# Replacing Side Chains in a Minibinder Against Mannose-6-Phosphate Isomerase

The target is mannose-6-phosphate isomerase from Actinomycetes, possibly a single domain of it.

Target sequence: MARPDTPVNLSEKLAGIEDHWSPRTVMEVNGLELKVSKFKGEFVWHSHAEGDEMFLVLRGELTIELRDRESVRLGPGEMFVVPRGVEHRPVTPEGCDVVLLDPEGALNTGEVEDSELRREAEWA

Starting binder sequence: MATYEEALERLREAYPRVLEAARDPNNRQNLAIVYQAFVLENRGKDLSPEDFVRFFEREYERNPDMFRPFVE

Here is the predicted structure of the unmutated complex.
Amino acid sequence: MARPDTPVNLSEKLAGIEDHWSPRTVMEVNGLELKVSKFKGEFVWHSHAEGDEMFLVLRGELTIELRDRESVRLGPGEMFVVPRGVEHRPVTPEGCDVVLLDPEGALNTGEVEDSELRREAEWA
Amino acid sequence: MATYEEALERLREAYPRVLEAARDPNNRQNLAIVYQAFVLENRGKDLSPEDFVRFFEREYERNPDMFRPFVE
């Protein structure tokens, strides 16, 4: 459970992140996880069946391509919610710092569940 | 369509580091998302685990940073 007793500075959390496309949970509240991540380049088309996903840009610019809809462009301080089931692809050639808000325990994998961890252990 | 299990088994044969990389939950999630992307791009087709490996390699070339833990 990620509920710190002192203020969290998102820019400081992001400064410690070197990887792209690897969100870190920094807070949990009301069944939601707030995560930070660095993005760069193009992700892949995907959707999340179980919950909506918020994107908020802190630095840089992010384009969210949406299946059969106009793309959404986000600059610093701007946010957008991708509804559950909507196929999308984040694109940011120059890179950006993002905040994500997702339902707890779910959502970046669509329908893939924790059973993959057990199967991975069996591979070893 | 190849299942996720079949696709991953074939992938780890070609890229042995996949198993170790997938111990990190974020890498594991990204693998699942890449498989979903493969299925979404190829709706209505009956593709093989080998087709998934080709898809993975294509996406690695397009966005190396996301895939580097699995390959390098």

Every structure here is a computer model, and every judgement about binding is drawn from those models, not from an experiment.

## Arg43 to Tyr with Arg62 to Ala

The starting design is the first current lead. Its Arg43, in a loop, forms a salt bridge with target Glu87 but lies near the like-charged target Arg67. Binder Arg62, in the fourth helix, forms a salt bridge with target Glu42, with target Arg89 nearby.

Introduce both replacements and what you get is a steep predicted decline in binding. The lead stays as it was. The model is too uncertain for its new contacts to be read. Both replacements remove a positive charge that faces a target glutamate, which may contribute, but the pair cannot be separated.

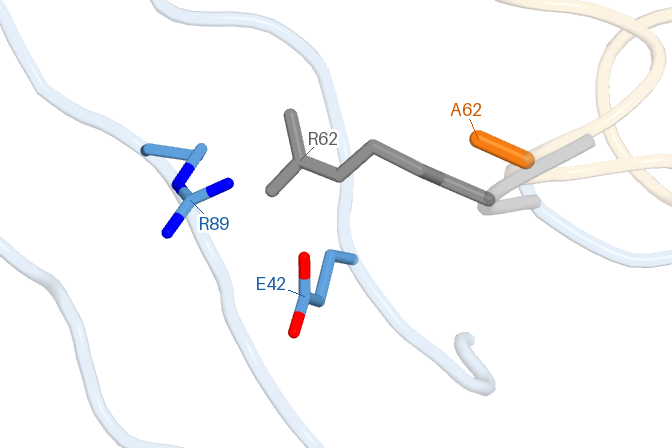
Close-up of Arg62 to Ala, with the old side chain in gray, the new one in orange, and target residues Glu42 and Arg89 in blue. Throughout, dashed lines are the polar contacts of just the one model drawn; the description keeps to bonds found in a majority of the models.

## Arg43 to Lys with Glu59 to Leu

Arg43 is replaced again, this time by another positively charged residue. Glu59, in the binder's fourth helix, packs against target Val44.

Verdict on this variant: a binder predicted to be impaired. Neither replacement is kept. Lys43 makes no steady contact with the target, while Leu59 still packs on Val44. The binder also shifts in the model, and Tyr4, Leu19 and Arg28 lose their contacts with target Val112, Glu120 and Leu117. That wider loss may matter more than either new side chain.

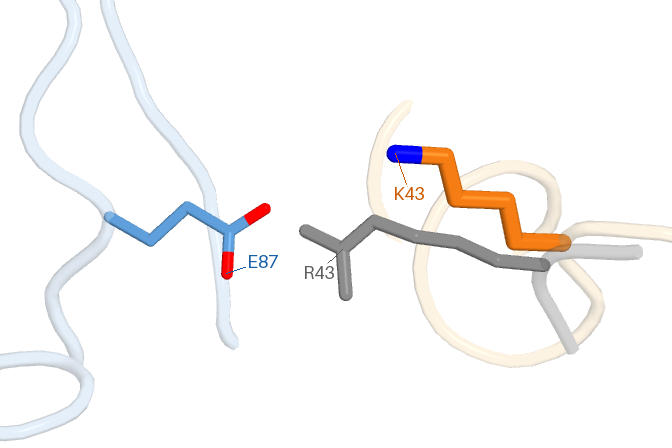
Close-up of Arg43 to Lys, with target residue Glu87.

## Arg28 to Gln with Asn30 to Ile

Both residues sit in the third helix. Arg28 packs against target Leu117, and the side chain of Asn30 hydrogen-bonds to the backbone of target Trp21.

The predicted binding call for this pair is a loss, so the current lead is retained. Gln28 has no steady contact, and Ile30 only grazes Trp21. Isoleucine's side chain cannot hydrogen-bond, which probably costs something here, though the share owed to each replacement is unknown.

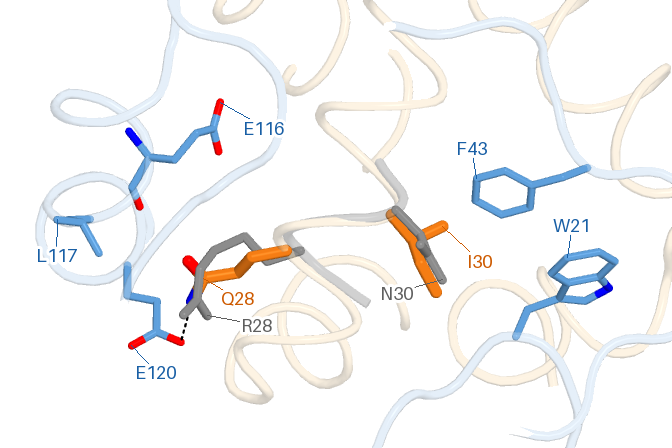
Close-up of Arg28 to Gln and Asn30 to Ile, with target residues Trp21, Phe43, Glu116, Leu117 and Glu120.

## Gln36 to Arg with Glu59 to Phe

Gln36, in the third helix, packs on target His46, and its side chain hydrogen-bonds to the backbone of Ser47. Glu59 packs on target Val44, as before.

Introduce these two and what you get is, by prediction, a sharp decline in binding. Both are dropped. The modelled placement is not reliable enough to show what Arg36 or Phe59 touches. Each is bulkier than the residue it replaces, so crowding is possible, but the model does not establish it.

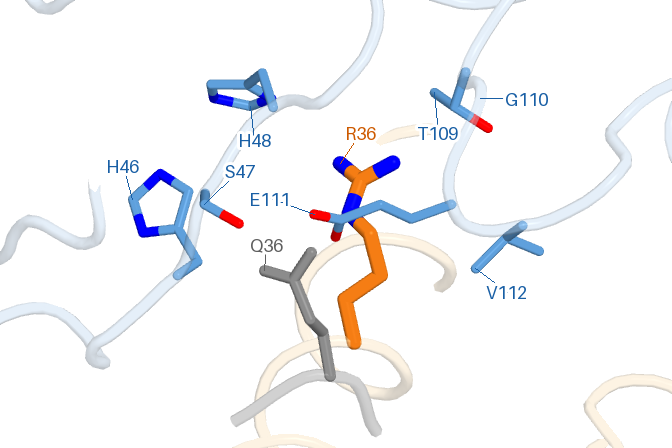
Close-up of Gln36 to Arg, with target residues His46, Ser47, His48, Thr109, Gly110, Glu111 and Val112.

## Glu5 to His

Glu5 lies in the first helix and has no steady contact with the target.

Verdict on this variant: a binder predicted to be equivalent. The replacement is not carried forward. His5 makes only marginal contact with target Glu116 and Glu120, while binder Gln29 gains packing on target Leu107. Removing a negative charge near two glutamates might have been expected to help, but contacts this slight probably count for little.

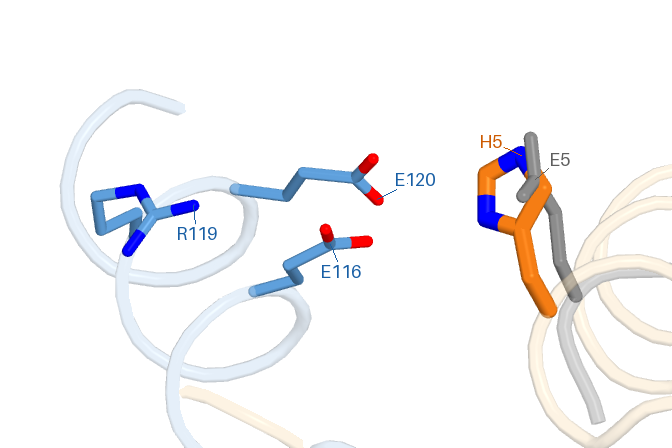
Close-up of Glu5 to His, with target residues Glu116, Arg119 and Glu120.

## Glu5 to Trp

The same position now receives a large aromatic side chain in place of a glutamate that touches nothing steadily.

The predicted binding call against the target is a loss, and Glu5 stays in the lead. Trp5 does pack on target Glu116, so an added contact does not guarantee a better prediction. A likely reason is that a charged glutamate is a poor partner for a large, mostly nonpolar ring.

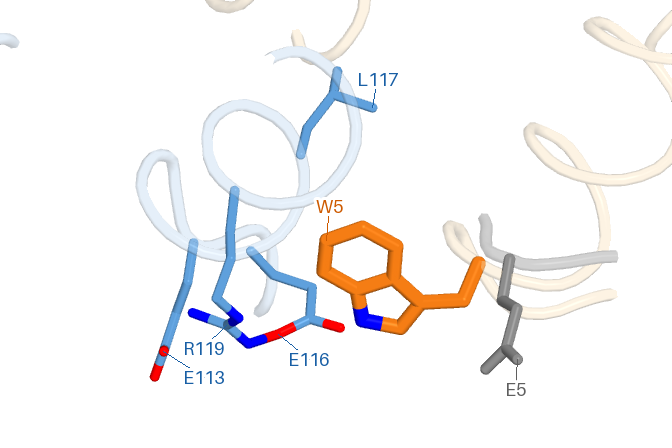
Close-up of Glu5 to Trp, with target residues Glu113, Glu116, Leu117 and Arg119.

## Tyr4 to Phe with Leu40 to Glu

Tyr4, in the first helix, packs on target Val112. Leu40, in the third helix, packs on target His46 and Glu87.

Introduce both and what you get is a predicted decline in binding, leaving the lead unchanged. Phe4 keeps the Val112 contact, but Glu40 has no steady contact. Nearby, Gln36 loses its packing on His46 and Arg43 loses its salt bridge with Glu87. Placing a second negative charge near Glu87 is a plausible cause, although the two replacements are not tested apart.

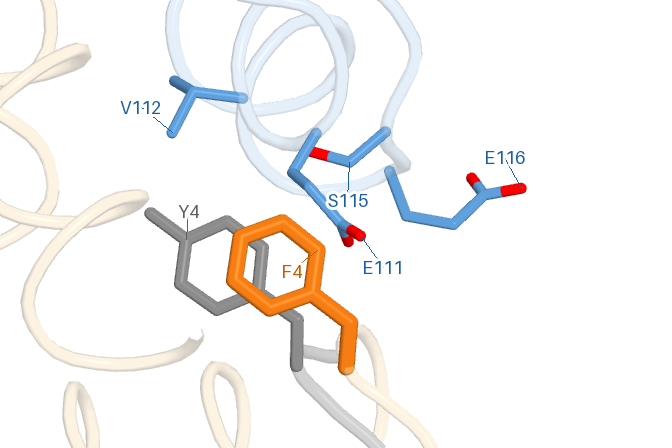
Close-up of Tyr4 to Phe, with target residues Glu111, Val112, Ser115 and Glu116.

## Ile33 to Phe

Ile33, in the third helix, packs on target Phe43, His46 and Asn108.

Verdict on this variant: a binder predicted to be improved. It becomes the current lead, and Phe33 is carried forward. Phe33 keeps all three contacts and adds packing on target His48. The larger aromatic side chain probably suits a patch that is itself rich in aromatic rings.

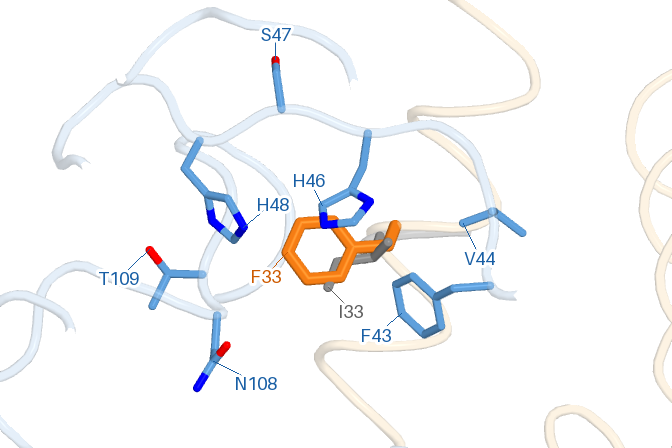
Close-up of Ile33 to Phe, with target residues Phe43, Val44, His46, Ser47, His48, Asn108 and Thr109.

## Asp24 to Ser with Asp65 to Tyr

Asp24, in a loop, has no steady contact with the target. Asp65, in the fifth helix, now only brushes target His20.

The predicted binding call for this pair is a gain. Both replacements join Phe33 in the new lead. Ser24 hydrogen-bonds to target Glu122, and Tyr65 packs on target His20 and Lys40. The binder shifts somewhat: Asn63 gains packing on target Gly41, while Leu40 gives up its contact with His46. Losing a negative charge near Glu122 and gaining an aromatic surface beside His20 could both help, but this variant cannot divide the credit.

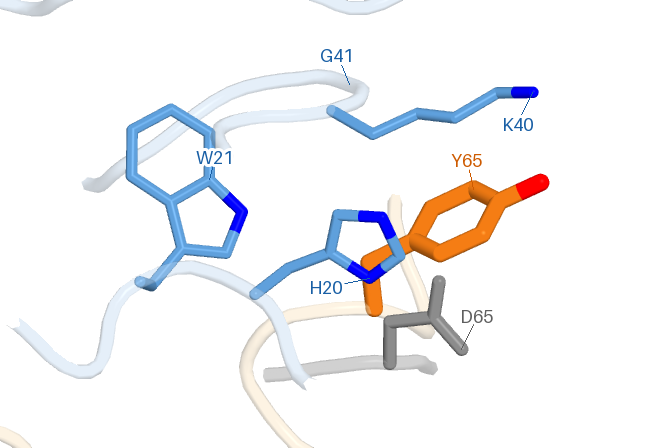
Close-up of Asp65 to Tyr, with target residues His20, Trp21, Lys40 and Gly41.

## Met66 to Tyr

Met66, next to Tyr65 in the fifth helix, packs on target Trp21, Phe43 and Val44.

Introduce tyrosine and what you get is a predicted decline in binding, so Met66 remains. Tyr66 packs on the same three residues, though Asn63 loses its contact with Gly41. The contacts explain little of this; a bulkier, more polar side chain may simply fit this nonpolar patch less well.

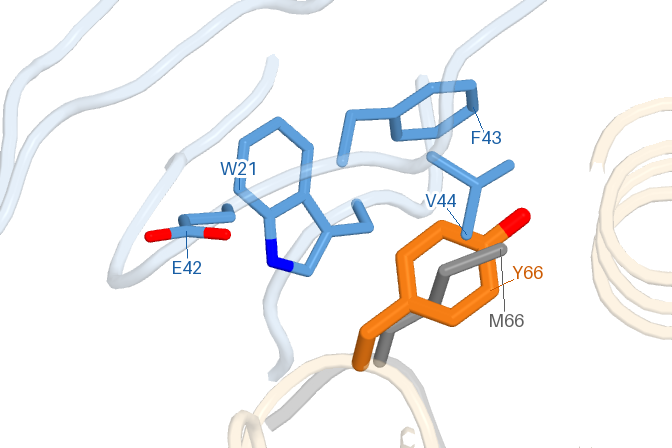
Close-up of Met66 to Tyr, with target residues Trp21, Glu42, Phe43 and Val44.

## Ala37 to Lys

Ala37, in the third helix, packs on target Val44.

Verdict on this variant: a binder predicted to be severely impaired. Ala37 is retained. Lys37 still packs on Val44, but the binder moves. It gains contacts with target Leu117 and Glu120, including a salt bridge from Arg12 to Glu120, and loses Asn26's hydrogen bond to Ser22, Gln36's packing on His46 and Arg43's salt bridge with Glu87. A long, charged side chain is probably a poor match for nonpolar Val44.

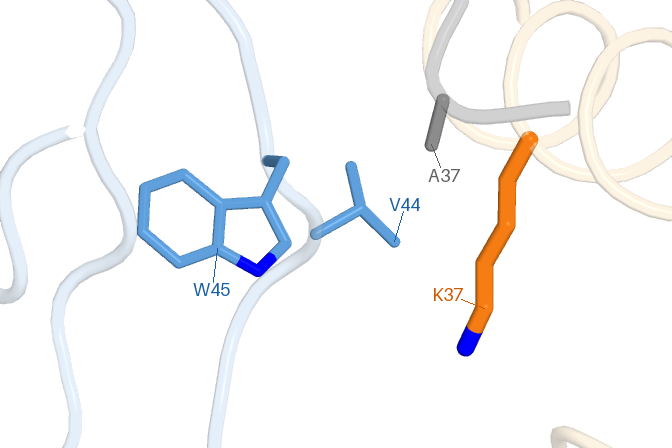
Close-up of Ala37 to Lys, with target residues Val44 and Trp45.

## Asn63 to Leu

Asn63, in a loop, packs on target Gly41 and Glu42, and its side chain hydrogen-bonds to the backbone of Glu42.

The predicted binding call is no change, and the lead keeps Asn63. Leu63 packs on Glu42 alone and cannot replace the hydrogen bond. Elsewhere, Gln36 gains a hydrogen bond to target Ser47, which may offset part of that loss.

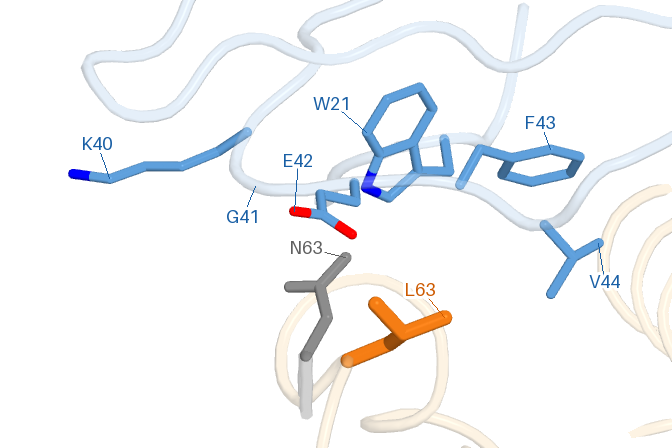
Close-up of Asn63 to Leu, with target residues Trp21, Lys40, Gly41, Glu42, Phe43 and Val44.

## Asn26 to Arg with Phe67 to Leu

Asn26, in the third helix, packs on and hydrogen-bonds to target Ser22 and Glu122, and its side chain also bonds to the backbone of Pro23. Phe67, in the fifth helix, only skims target Val44.

Introduce both and what you get is a steep predicted decline in binding; neither is adopted. Arg26 keeps Ser22 but loses its contacts with Glu122 and the Pro23 bond, and it sits close to target Arg24. Leu67 has no steady contact, and the binder shifts. Repulsion between the two arginines is a reasonable suspect, with Phe67's share unresolved.

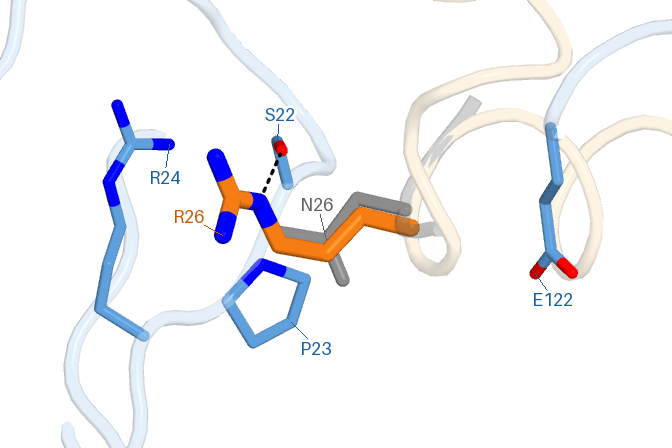
Close-up of Asn26 to Arg, with target residues Ser22, Pro23, Arg24 and Glu122.

## Tyr65 to Ser with Met66 to Tyr

Tyr65 packs on target His20 and Lys40, and Met66 on Trp21, Phe43 and Val44.

Verdict on this variant: a binder predicted to be badly impaired. The lead keeps both residues. Ser65 hydrogen-bonds to the backbone of Lys40 but no longer packs on His20, while Tyr66 holds its three contacts. Because Met66 to Tyr alone gives a smaller predicted loss, the removal of Tyr65's aromatic ring probably adds to the harm.

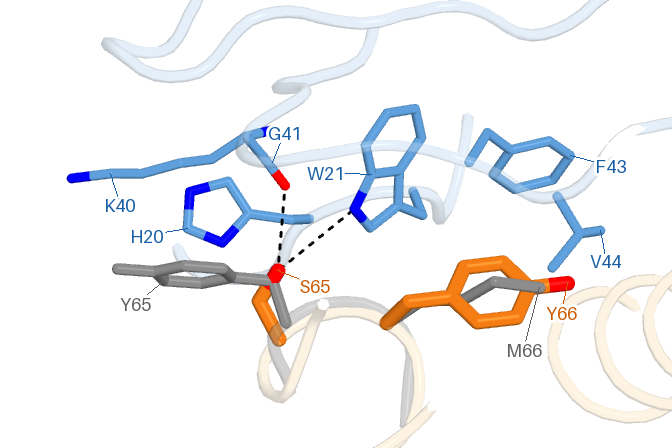
Close-up of Tyr65 to Ser and Met66 to Tyr, with target residues His20, Trp21, Lys40, Gly41, Phe43 and Val44.

## Asn26 to Leu with Leu40 to Met

Asn26 holds its bonds to Ser22, Glu122 and the Pro23 backbone. Leu40 packs on target Glu87.

The predicted binding call is a loss, and both replacements are set aside. Leu26 packs on Ser22 and Pro23 without any hydrogen bond, whereas Met40 reaches Trp45, His46 and Glu87. Met40 gains contacts, so the lost polar bonds at position 26 are the likelier cause, though this is not isolated.

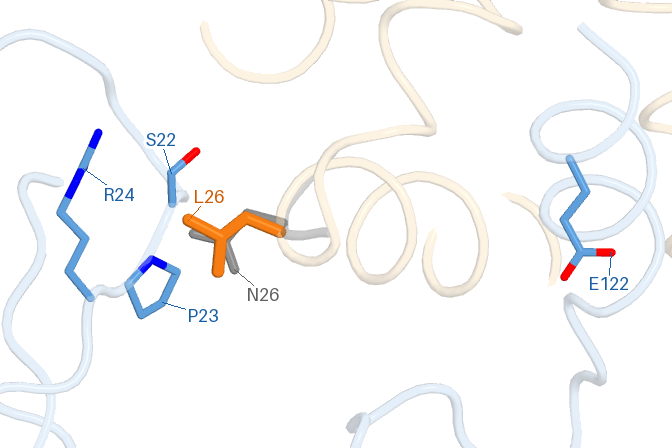
Close-up of Asn26 to Leu, with target residues Ser22, Pro23, Arg24 and Glu122.

## Phe33 to Tyr

Phe33 packs on target Phe43, His46, His48 and Asn108.

Introduce tyrosine and what you get is no predicted shift in binding, so Phe33 stays. Tyr33 preserves all four contacts and adds a hydrogen bond to His48. The aromatic ring they share may matter more than the extra hydroxyl.

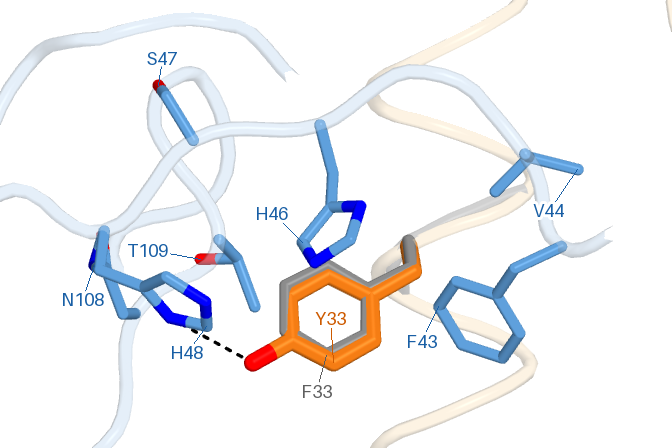
Close-up of Phe33 to Tyr, with target residues Phe43, Val44, His46, Ser47, His48, Asn108 and Thr109.

## Arg43 to Lys

This replacement returns, now alone and in the current lead, where Arg43 forms its salt bridge with target Glu87.

Verdict on this variant: a binder predicted to be equivalent. Arg43 is kept. Lys43 makes no steady contact, so the salt bridge seems dispensable here, perhaps because lysine preserves the positive charge near Glu87.

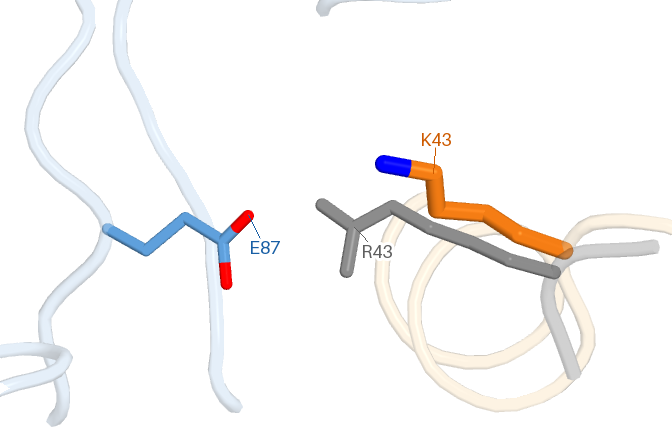
Close-up of Arg43 to Lys, with target residue Glu87.

## The Final Design

The best design overall is the lead carrying Asp24 to Ser, Ile33 to Phe and Asp65 to Tyr. It is predicted to bind far better than the starting design.

Final binder sequence: MATYEEALERLREAYPRVLEAARSPNNRQNLAFVYQAFVLENRGKDLSPEDFVRFFEREYERNPYMFRPFVE

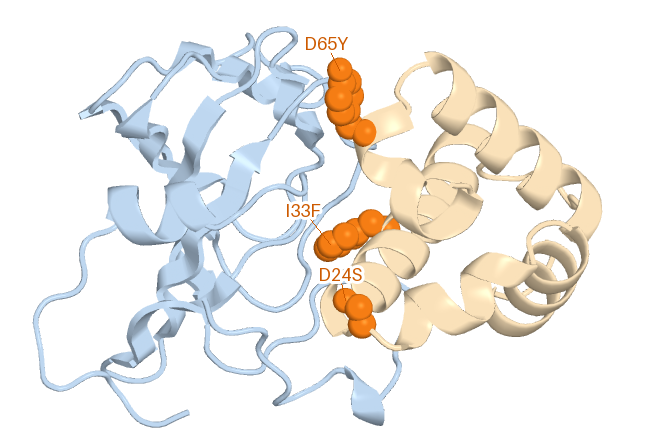
The whole final complex, with the target in pale blue, the binder in pale orange, and the side chains that differ from the start as orange spheres.

## What This Target Wants from a Binder

The predictions favor an aromatic side chain at position 33, against target Phe43, His46, His48 and Asn108. Phenylalanine improves on isoleucine, and tyrosine does equally well. Position 65 also seems to want an aromatic ring, beside His20 and Lys40, though it was never tested alone. Next to it, methionine at 66 is favored over tyrosine against Trp21, Phe43 and Val44.

Position 37 should stay small and uncharged where it meets Val44. At 26, asparagine's hydrogen bonds around Ser22, Pro23 and Glu122 appear valuable: both arginine and leucine accompany losses, each alongside a second replacement. Serine at 24 may help at the same edge.

Other positions are looser or less certain. Leucine can stand in for Asn63, and lysine for Arg43 in the final design. Arg28, Asn30, Gln36 and Arg62 are changed only in losing pairs, so keeping them is the cautious choice.

What to avoid is mostly a matter of mismatch: a long charged side chain against Val44, probably a positive charge beside Arg24 or a negative one beside Glu87, and a large ring at position 5 against Glu116. New contacts alone are a weak guide, since several variants gain them without any predicted benefit.